Scientist: The target is a DUF3795 domain-containing protein from Chloroflexota, possibly one domain of it: MDYVLDGYCGVYCGACPILLATKTGKLEEDQQCYGCKSEKPTGFCETCGIKACAINKEFEFCIQCNKLMACDLMLKFRSDTQYPYGQCVMKNMELIKEIGLPAWLEMQSKRWRCEKCGEPHSWYHETCSQCGQTVKDYKAEL

The starting nanobody, numbered sequentially along its chain, is: QVQLVESGGGLVQAGGSLRLSCAASGSTPYILIMGWYRQAPGKQRELVAAINPFGQIRYADSVKGRFTLSRDNAKNTVYLQMNSLKPEDTAVYYCNVFTGDQYWGQGTQVTVSS

The two are predicted to dock like this:
Amino acid sequence: MDYVLDGYCGVYCGACPILLATKTGKLEEDQQCYGCKSEKPTGFCETCGIKACAINKEFEFCIQCNKLMACDLMLKFRSDTQYPYGQCVMKNMELIKEIGLPAWLEMQSKRWRCEKCGEPHSWYHETCSQCGQTVKDYKAEL
Amino acid sequence: QVQLVESGGGLVQAGGSLRLSCAASGSTPYILIMGWYRQAPGKQRELVAAINPFGQIRYADSVKGRFTLSRDNAKNTVYLQMNSLKPEDTAVYYCNVFTGDQYWGQGTQVTVSS
Repeated sequence: MDYVLDGYCGVYCGACPILLATKTGKLEEDQQCYGCKSEKPTGFCETCGIKACAINKEFEFCIQCNKLMACDLMLKFRSDTQYPYGQCVMKNMELIKEIGLPAWLEMQSKRWRCEKCGEPHSWYHETCSQCGQTVKDYKAEL
Repeated sequence: QVQLVESGGGLVQAGGSLRLSCAASGSTPYILIMGWYRQAPGKQRELVAAINPFGQIRYADSVKGRFTLSRDNAKNTVYLQMNSLKPEDTAVYYCNVFTGDQYWGQGTQVTVSS
């Protein structure tokens, strides 16, 4: 099963706590996620209006939509206090548009690793789970 | 270090209702998944219902239309309203919370008599 690390909404799935837990075998099978665009996304994607909209319009990313700035789904996603990483997705998509997906993915894979030991960490980690070094969480991207 | 407190199980006649509650407490920055699994004797534990941070809910096909999951974010509590209960809903119901680590409740017995 191949991981796909970009999402339609501008999420970098490679630092998603759910995807990271999938790699370590810590999740029930129905909780696993190999990425939003993968063959085995999380089951919550069955009701994700953002993904459904992007697929229907044949967009790779929501930034291709000329209605994005007034999109209620994206406004709700970006303002959710229970999932604050959503605040980062507009900058992500702007950068993807500027430098392209492959370069952005390479940058993201380095950004979400502990500077001391190289262990991947999630959007929300403040310390590396492997070595305890302080890491920069999602707030550094705002 | 999340602690889970479950309540609301019991014995009920088919067609009846029960409401399960699970409160999560302790030190955690974000709860990513909250929900309920169940396990009947001799069977594997299965998803019943779960909610993500955006309020998106998934249900097992066998419970859709009969069970409703809801969340009180201020209390980090999920509720499972179980209506139109059937004998095949008889199981131990486990609260599940995922924060980056997995947490499971002790389980609460639900028994549905014919």

Colleague: Every structure and outcome here reflects a prediction model's view of the interface, with nothing measured in a lab.

Scientist: The first round changes N52→H in the binder's CDR2. What happens?

Colleague: Predicted affinity increases, so this design becomes the template. Asparagine rests against the target's F44, while histidine only grazes D30, Q31, G43 and Y83. The benefit may come from rearrangement nearby: the binder's F54 takes up F44 as its R58 lets go of F44 and G43, and its L47 and P53 reach the target's D30 and I18, respectively.

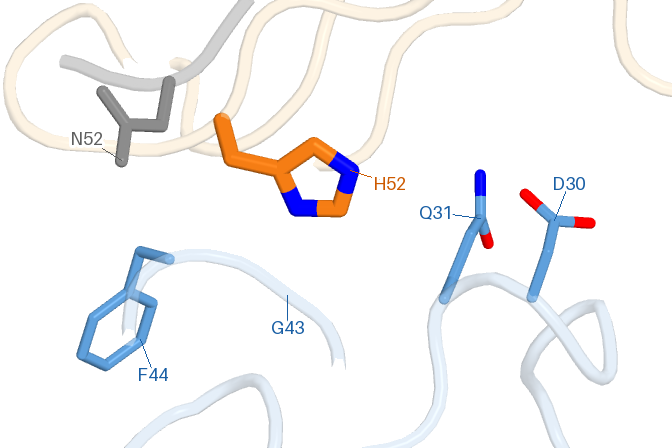
N52→H with target D30, Q31, G43 and F44; in close-ups the old side chain is gray, the new one orange and the target blue. These views use one predicted model apiece and draw its polar contacts as dashes; a bond that most other predictions lack is treated as absent in the text.

Scientist: What about F98→T, in CDR3?

Colleague: The calculation disfavors it, and F98 stays. Its ring covers a hydrophobic patch formed by the target's P17, I18, A21 and L27. Threonine just brushes I18 and L27, probably leaving too much of that surface uncovered.

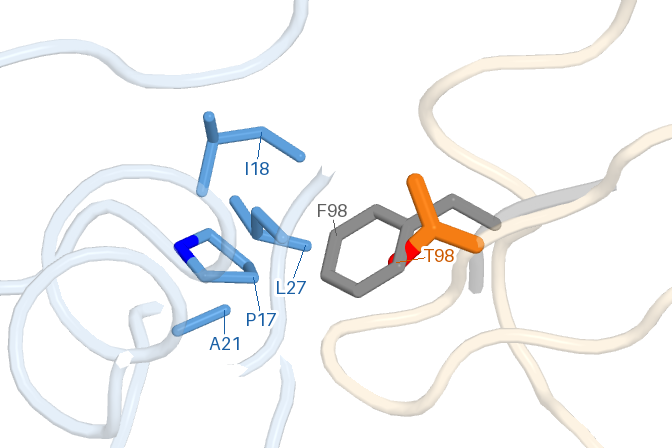
F98→T with target P17, I18, A21 and L27.

Scientist: And Q56→D in CDR2?

Colleague: That is predicted to be neutral, so the template is unchanged. Glutamine lies against the target's F44 and hydrogen-bonds to T47. Aspartate keeps the F44 contact and bonds to that residue's backbone instead, which looks like an even trade.

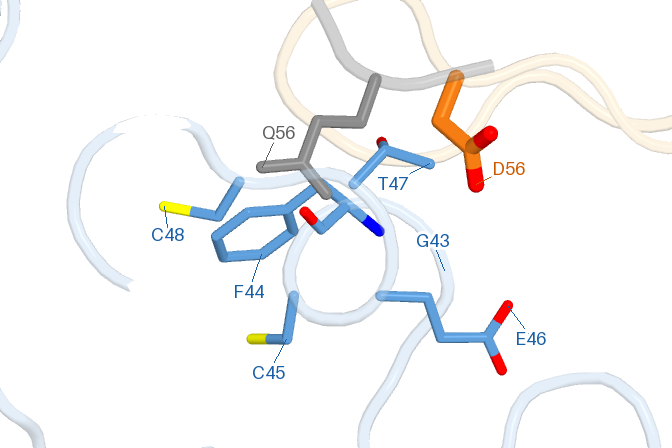
Q56→D with target G43, F44, E46 and T47.

Scientist: How does I33→T fare in CDR1?

Colleague: By the model, it is far less likely to bind. Isoleucine fits against the target's I18 and Q31, and with threonine no reliable binding arrangement emerges. A smaller, more polar side chain presumably cannot supply the same nonpolar contact. I33 remains.

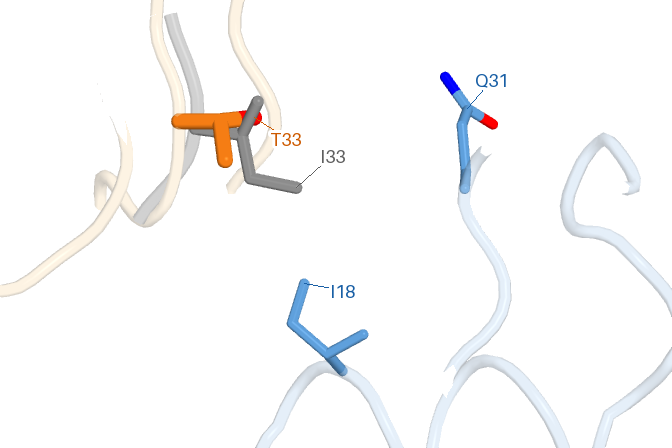
I33→T with target I18 and Q31.

Scientist: What does Q102→E do in CDR3?

Colleague: It is predicted to be strongly deleterious and is dropped. Glutamine hydrogen-bonds to the target's Q31, whereas the glutamate variant cannot be placed with confidence. Despite its similar shape, glutamate lacks the amide's hydrogen-bond donor and brings negative charge near the target's E28. Either could matter.

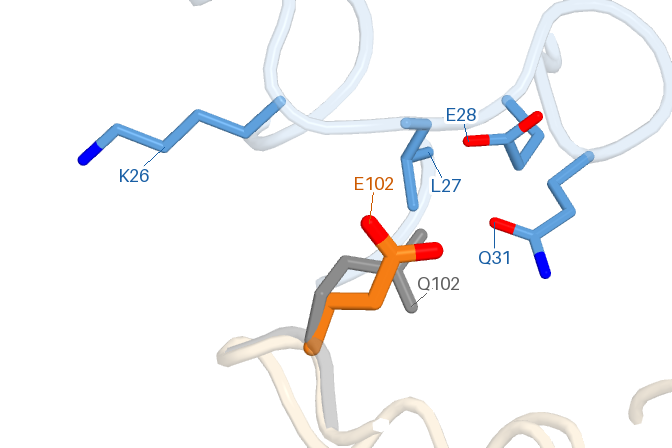
Q102→E, laid onto the earlier design's pose, with target K26, L27, E28 and Q31.

Scientist: Next is L32→T, in CDR1.

Colleague: Predicted affinity decreases sharply, so leucine stays. It touches the target's P17 and Y83, while threonine touches P17 and I18 but misses Y83. Other contacts shift too, with the binder's Y37 and L47 losing their packing against the target's E28 and D30. The shorter side chain may alter how the whole nanobody sits.

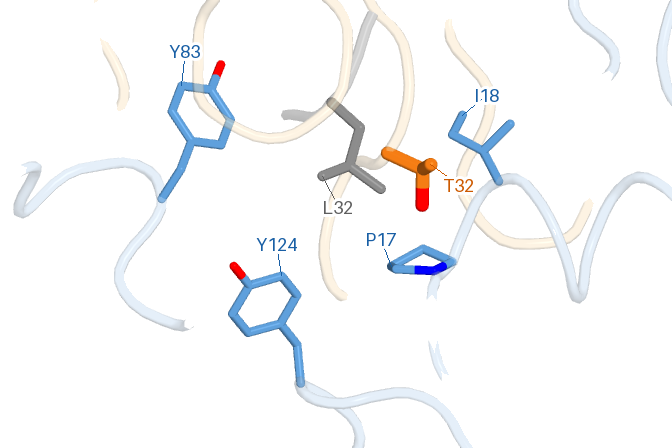
L32→T with target P17, I18, Y83 and Y124.

Scientist: What comes of F98→Y?

Colleague: The calculation strongly disfavors it, and the template keeps phenylalanine. Tyrosine still meets the target's I18, A21 and L27, losing only P17. That hardly explains so large a drop, though the added hydroxyl may be poorly accommodated on a hydrophobic patch.

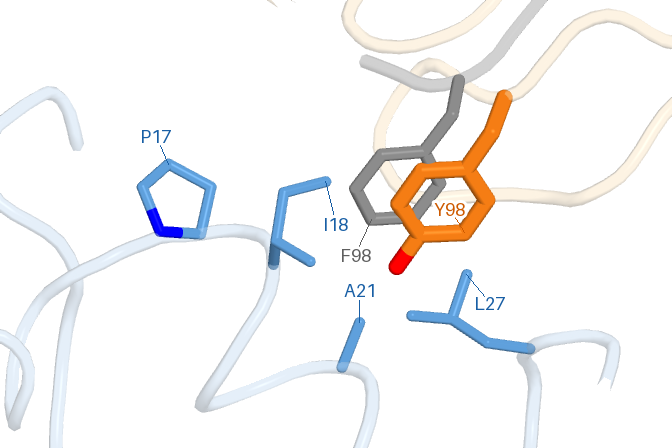
F98→Y with target P17, I18, A21 and L27.

Scientist: And I33→V?

Colleague: This variant is much less likely to bind, by the model, and is set aside. Valine loses the target's Q31 and only skims I18, and the binder's P53 also parts from I18. Since valine is nonpolar, hydrophobicity alone seems insufficient: isoleucine's extra carbon appears to provide necessary reach.

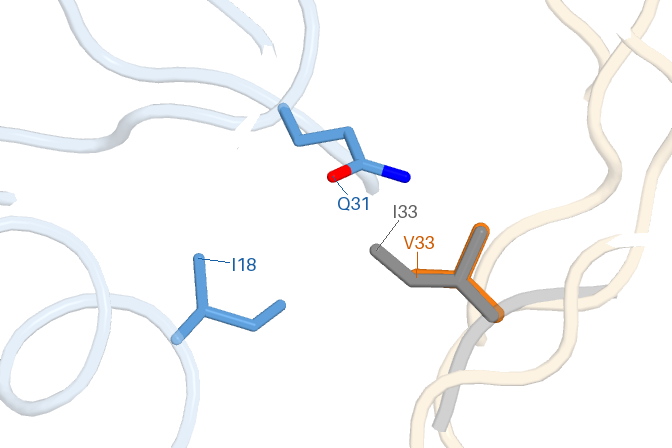
I33→V with target I18 and Q31.

Scientist: How about F98→G?

Colleague: A large decrease in predicted affinity rules it out. Glycine removes the ring that covers the target's P17, I18, A21 and L27, and the model finds no dependable complex. Lost packing is the likely cause, perhaps along with a more flexible CDR3.

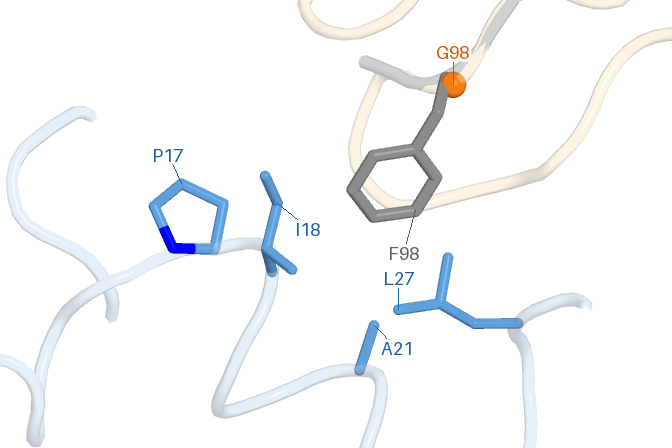
F98→G, laid onto the earlier design's pose, with target P17, I18, A21 and L27.

Scientist: What is the outcome of I33→D?

Colleague: It is heavily disfavored by the calculation, so isoleucine is retained. Its contacts with the target's I18 and Q31 give way to an uncertain placement. Aspartate is short, like threonine and valine, and burying its charge against I18 would probably add a further cost.

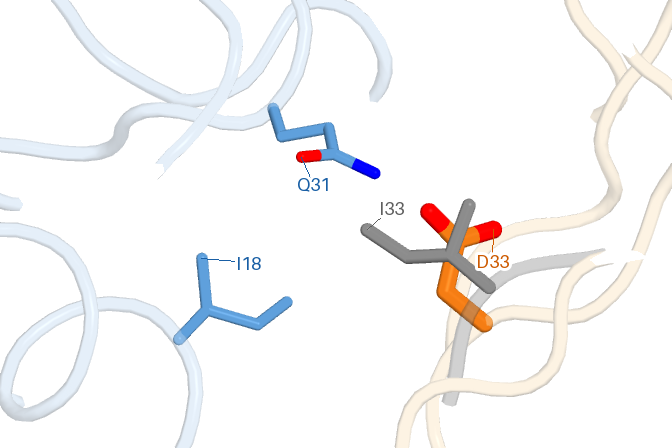
I33→D with target I18 and Q31.

Scientist: Where does L32→Y leave the design?

Colleague: More likely to bind, by the model, and Y32 joins H52 in the template. Tyrosine keeps leucine's contacts with the target's P17 and Y83 and adds I18 and Y124. Threonine also reaches I18, so the advantage probably lies in a large ring that spans from P17 and I18 to the target's tyrosines.

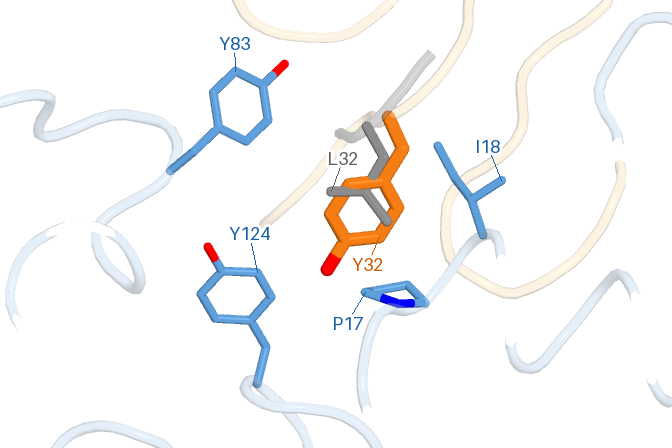
L32→Y with target P17, I18, Y83 and Y124.

Scientist: On that template, what does Q56→N do?

Colleague: Predicted affinity is essentially unchanged, and glutamine stays. Both amides sit against the target's G43 and F44 and hydrogen-bond to T47. Asparagine adds a bond to the G43 backbone, but with no evident benefit.

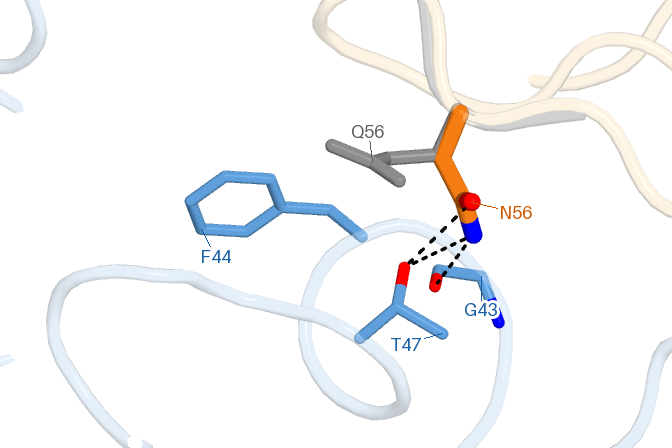
Q56→N with target G43, F44 and T47.

Scientist: And F98→R?

Colleague: The change is predicted to be highly deleterious and is not kept. The model cannot settle on a complex once arginine replaces the ring on the target's P17, I18, A21 and L27. Arginine has bulk, but its charged tip likely suits that patch poorly. Together, the variants suggest a need for both size and a fully nonpolar surface.

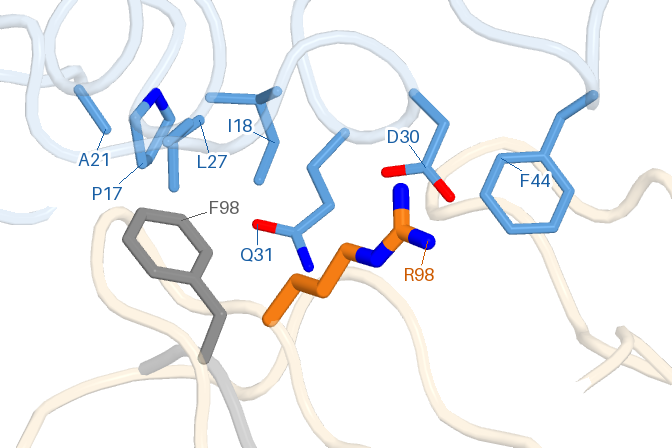
F98→R with target P17, I18, A21, L27, D30, Q31 and F44.

Scientist: What happens with P29→R in CDR1?

Colleague: The calculation favors it, and R29 enters the template. Proline has no persistent contact with the target, whereas arginine extends to form a salt bridge with the target's E126. It also approaches the target's positively charged K139, but the attraction apparently outweighs that repulsion.

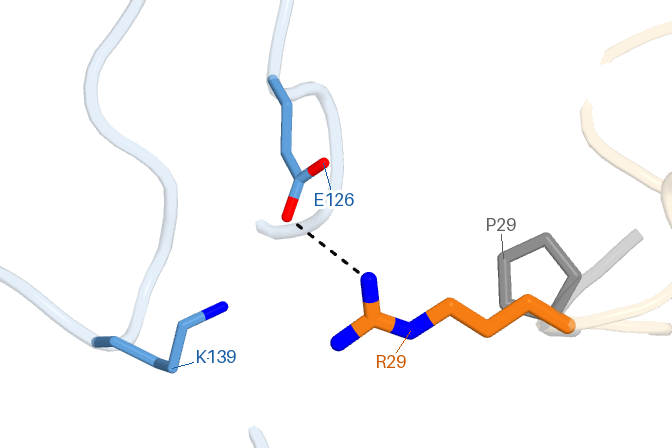
P29→R with target E126 and K139.

Scientist: How does Q56→N fare with R29 in place?

Colleague: It is again predicted to be neutral, leaving the template as it is. Here glutamine hydrogen-bonds to the target's E46, while asparagine touches F44 and bonds to T47. This target loop seems to offer interchangeable partners for a polar side chain.

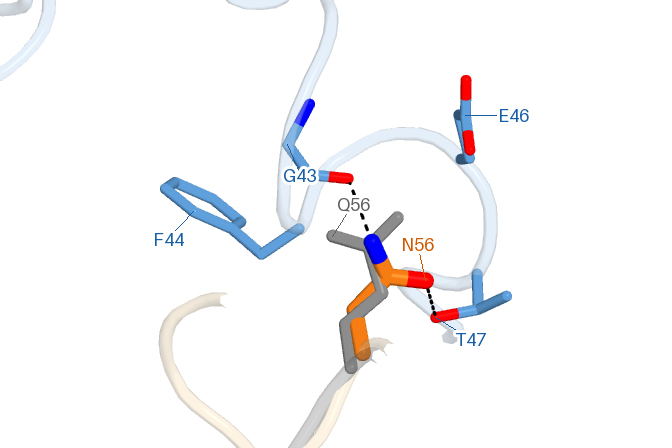
Q56→N with target G43, F44, E46 and T47.

Scientist: What about F54→W in CDR2?

Colleague: By the model, binding is about as likely as before, so F54 remains. Phenylalanine nestles among the target's F44, F77, D80 and Y83. Tryptophan exchanges F44 for W123 and adds a hydrogen bond to the Y83 backbone. Elsewhere, the binder's R71 and N73 gain hydrogen bonds, but its R58 loses a salt bridge to the target's E46 and its F98 leaves the target's P17. Gains and losses plausibly cancel.

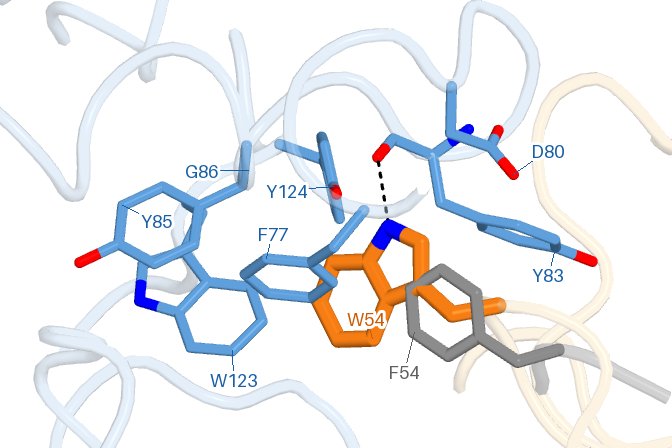
F54→W with target F77, D80, Y83, W123 and Y124.

Scientist: And Y30→L in CDR1?

Colleague: Predicted affinity decreases, so tyrosine is kept. Its ring contacts the target's P84 and Y124, while leucine holds only Y124. The neighboring salt bridge from the binder's R29 to the target's E126 also disappears, suggesting that Y30 helps position this stretch of the loop.

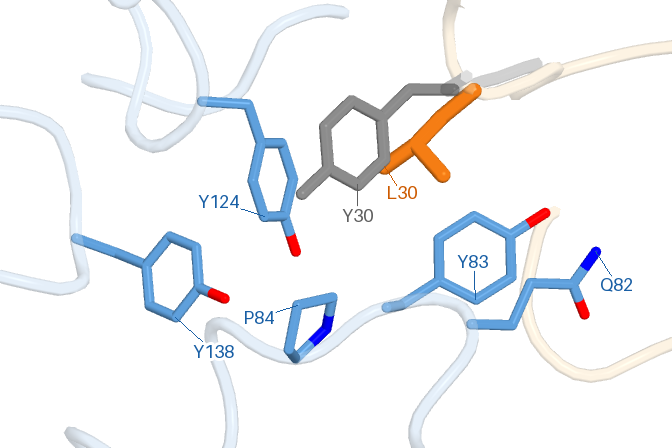
Y30→L with target Q82, Y83, P84, Y124 and Y138.

Scientist: What does Q102→Y do?

Colleague: It makes the design far less likely to bind, by the model, and Q102 stays. In this template, glutamine hydrogen-bonds to the target's Q31 and K26 backbone. Tyrosine keeps the Q31 bond and leans on L27, E28 and Q31, but loses the K26 bond, while the binder's P53 slips off the target's I18 and F44. Considering glutamate too, this site seems to need a slim, neutral amide.

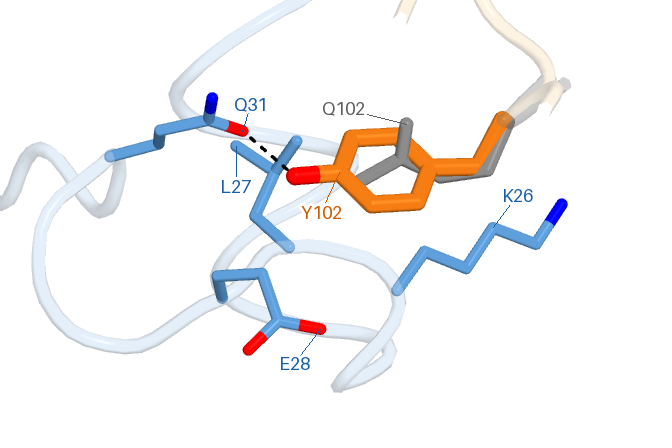
Q102→Y with target K26, L27, E28 and Q31.

Scientist: Which design is best overall?

Colleague: The one carrying P29→R+L32→Y+N52→H. The calculation favors it greatly over the start, and its interface is modelled with confidence. Its sequence is: QVQLVESGGGLVQAGGSLRLSCAASGSTRYIYIMGWYRQAPGKQRELVAAIHPFGQIRYADSVKGRFTLSRDNAKNTVYLQMNSLKPEDTAVYYCNVFTGDQYWGQGTQVTVSS

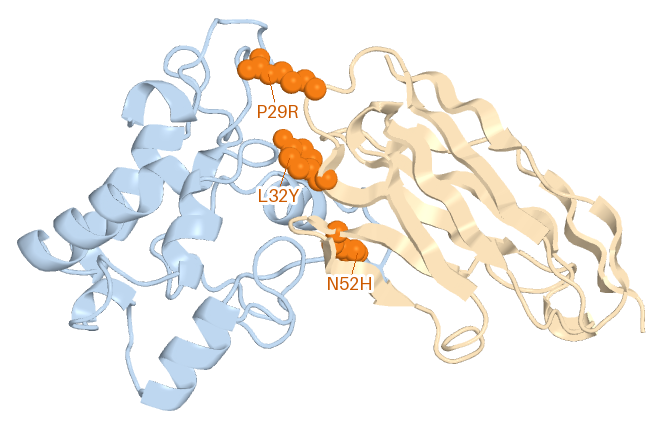
The whole final complex, with the target pale blue, the binder pale orange and the side chains that differ from the start as orange spheres.

Scientist: So what does this target want from a binder?

Colleague: The predictions favor close-fitting hydrophobic coverage around the target's P17 and I18. On the binder, that means phenylalanine at 98, isoleucine at 33, and tyrosine at 32 bridging to the target's Y83 and Y124. They also favor tyrosine at 30 against the target's P84 and Y124, and histidine at 52, perhaps for how its neighbors settle. Phenylalanine or tryptophan serves at 54, beside the target's F77 and Y83.

Among polar contacts, they favor glutamine at 102 for the target's Q31 and K26 backbone, and arginine at 29 for its E126. Position 56 accepts glutamine, asparagine or aspartate. The binder's Y37, R45, R58 and N96 also make polar contacts in the model, though none is varied here.

The changes to avoid, by the predictions, are smaller side chains at 30, 32, 33 or 98, polar or charged groups at 33 or 98, and an acid or bulky ring at 102. Even near matches, such as valine at 33 or tyrosine at 98, carry a large predicted cost.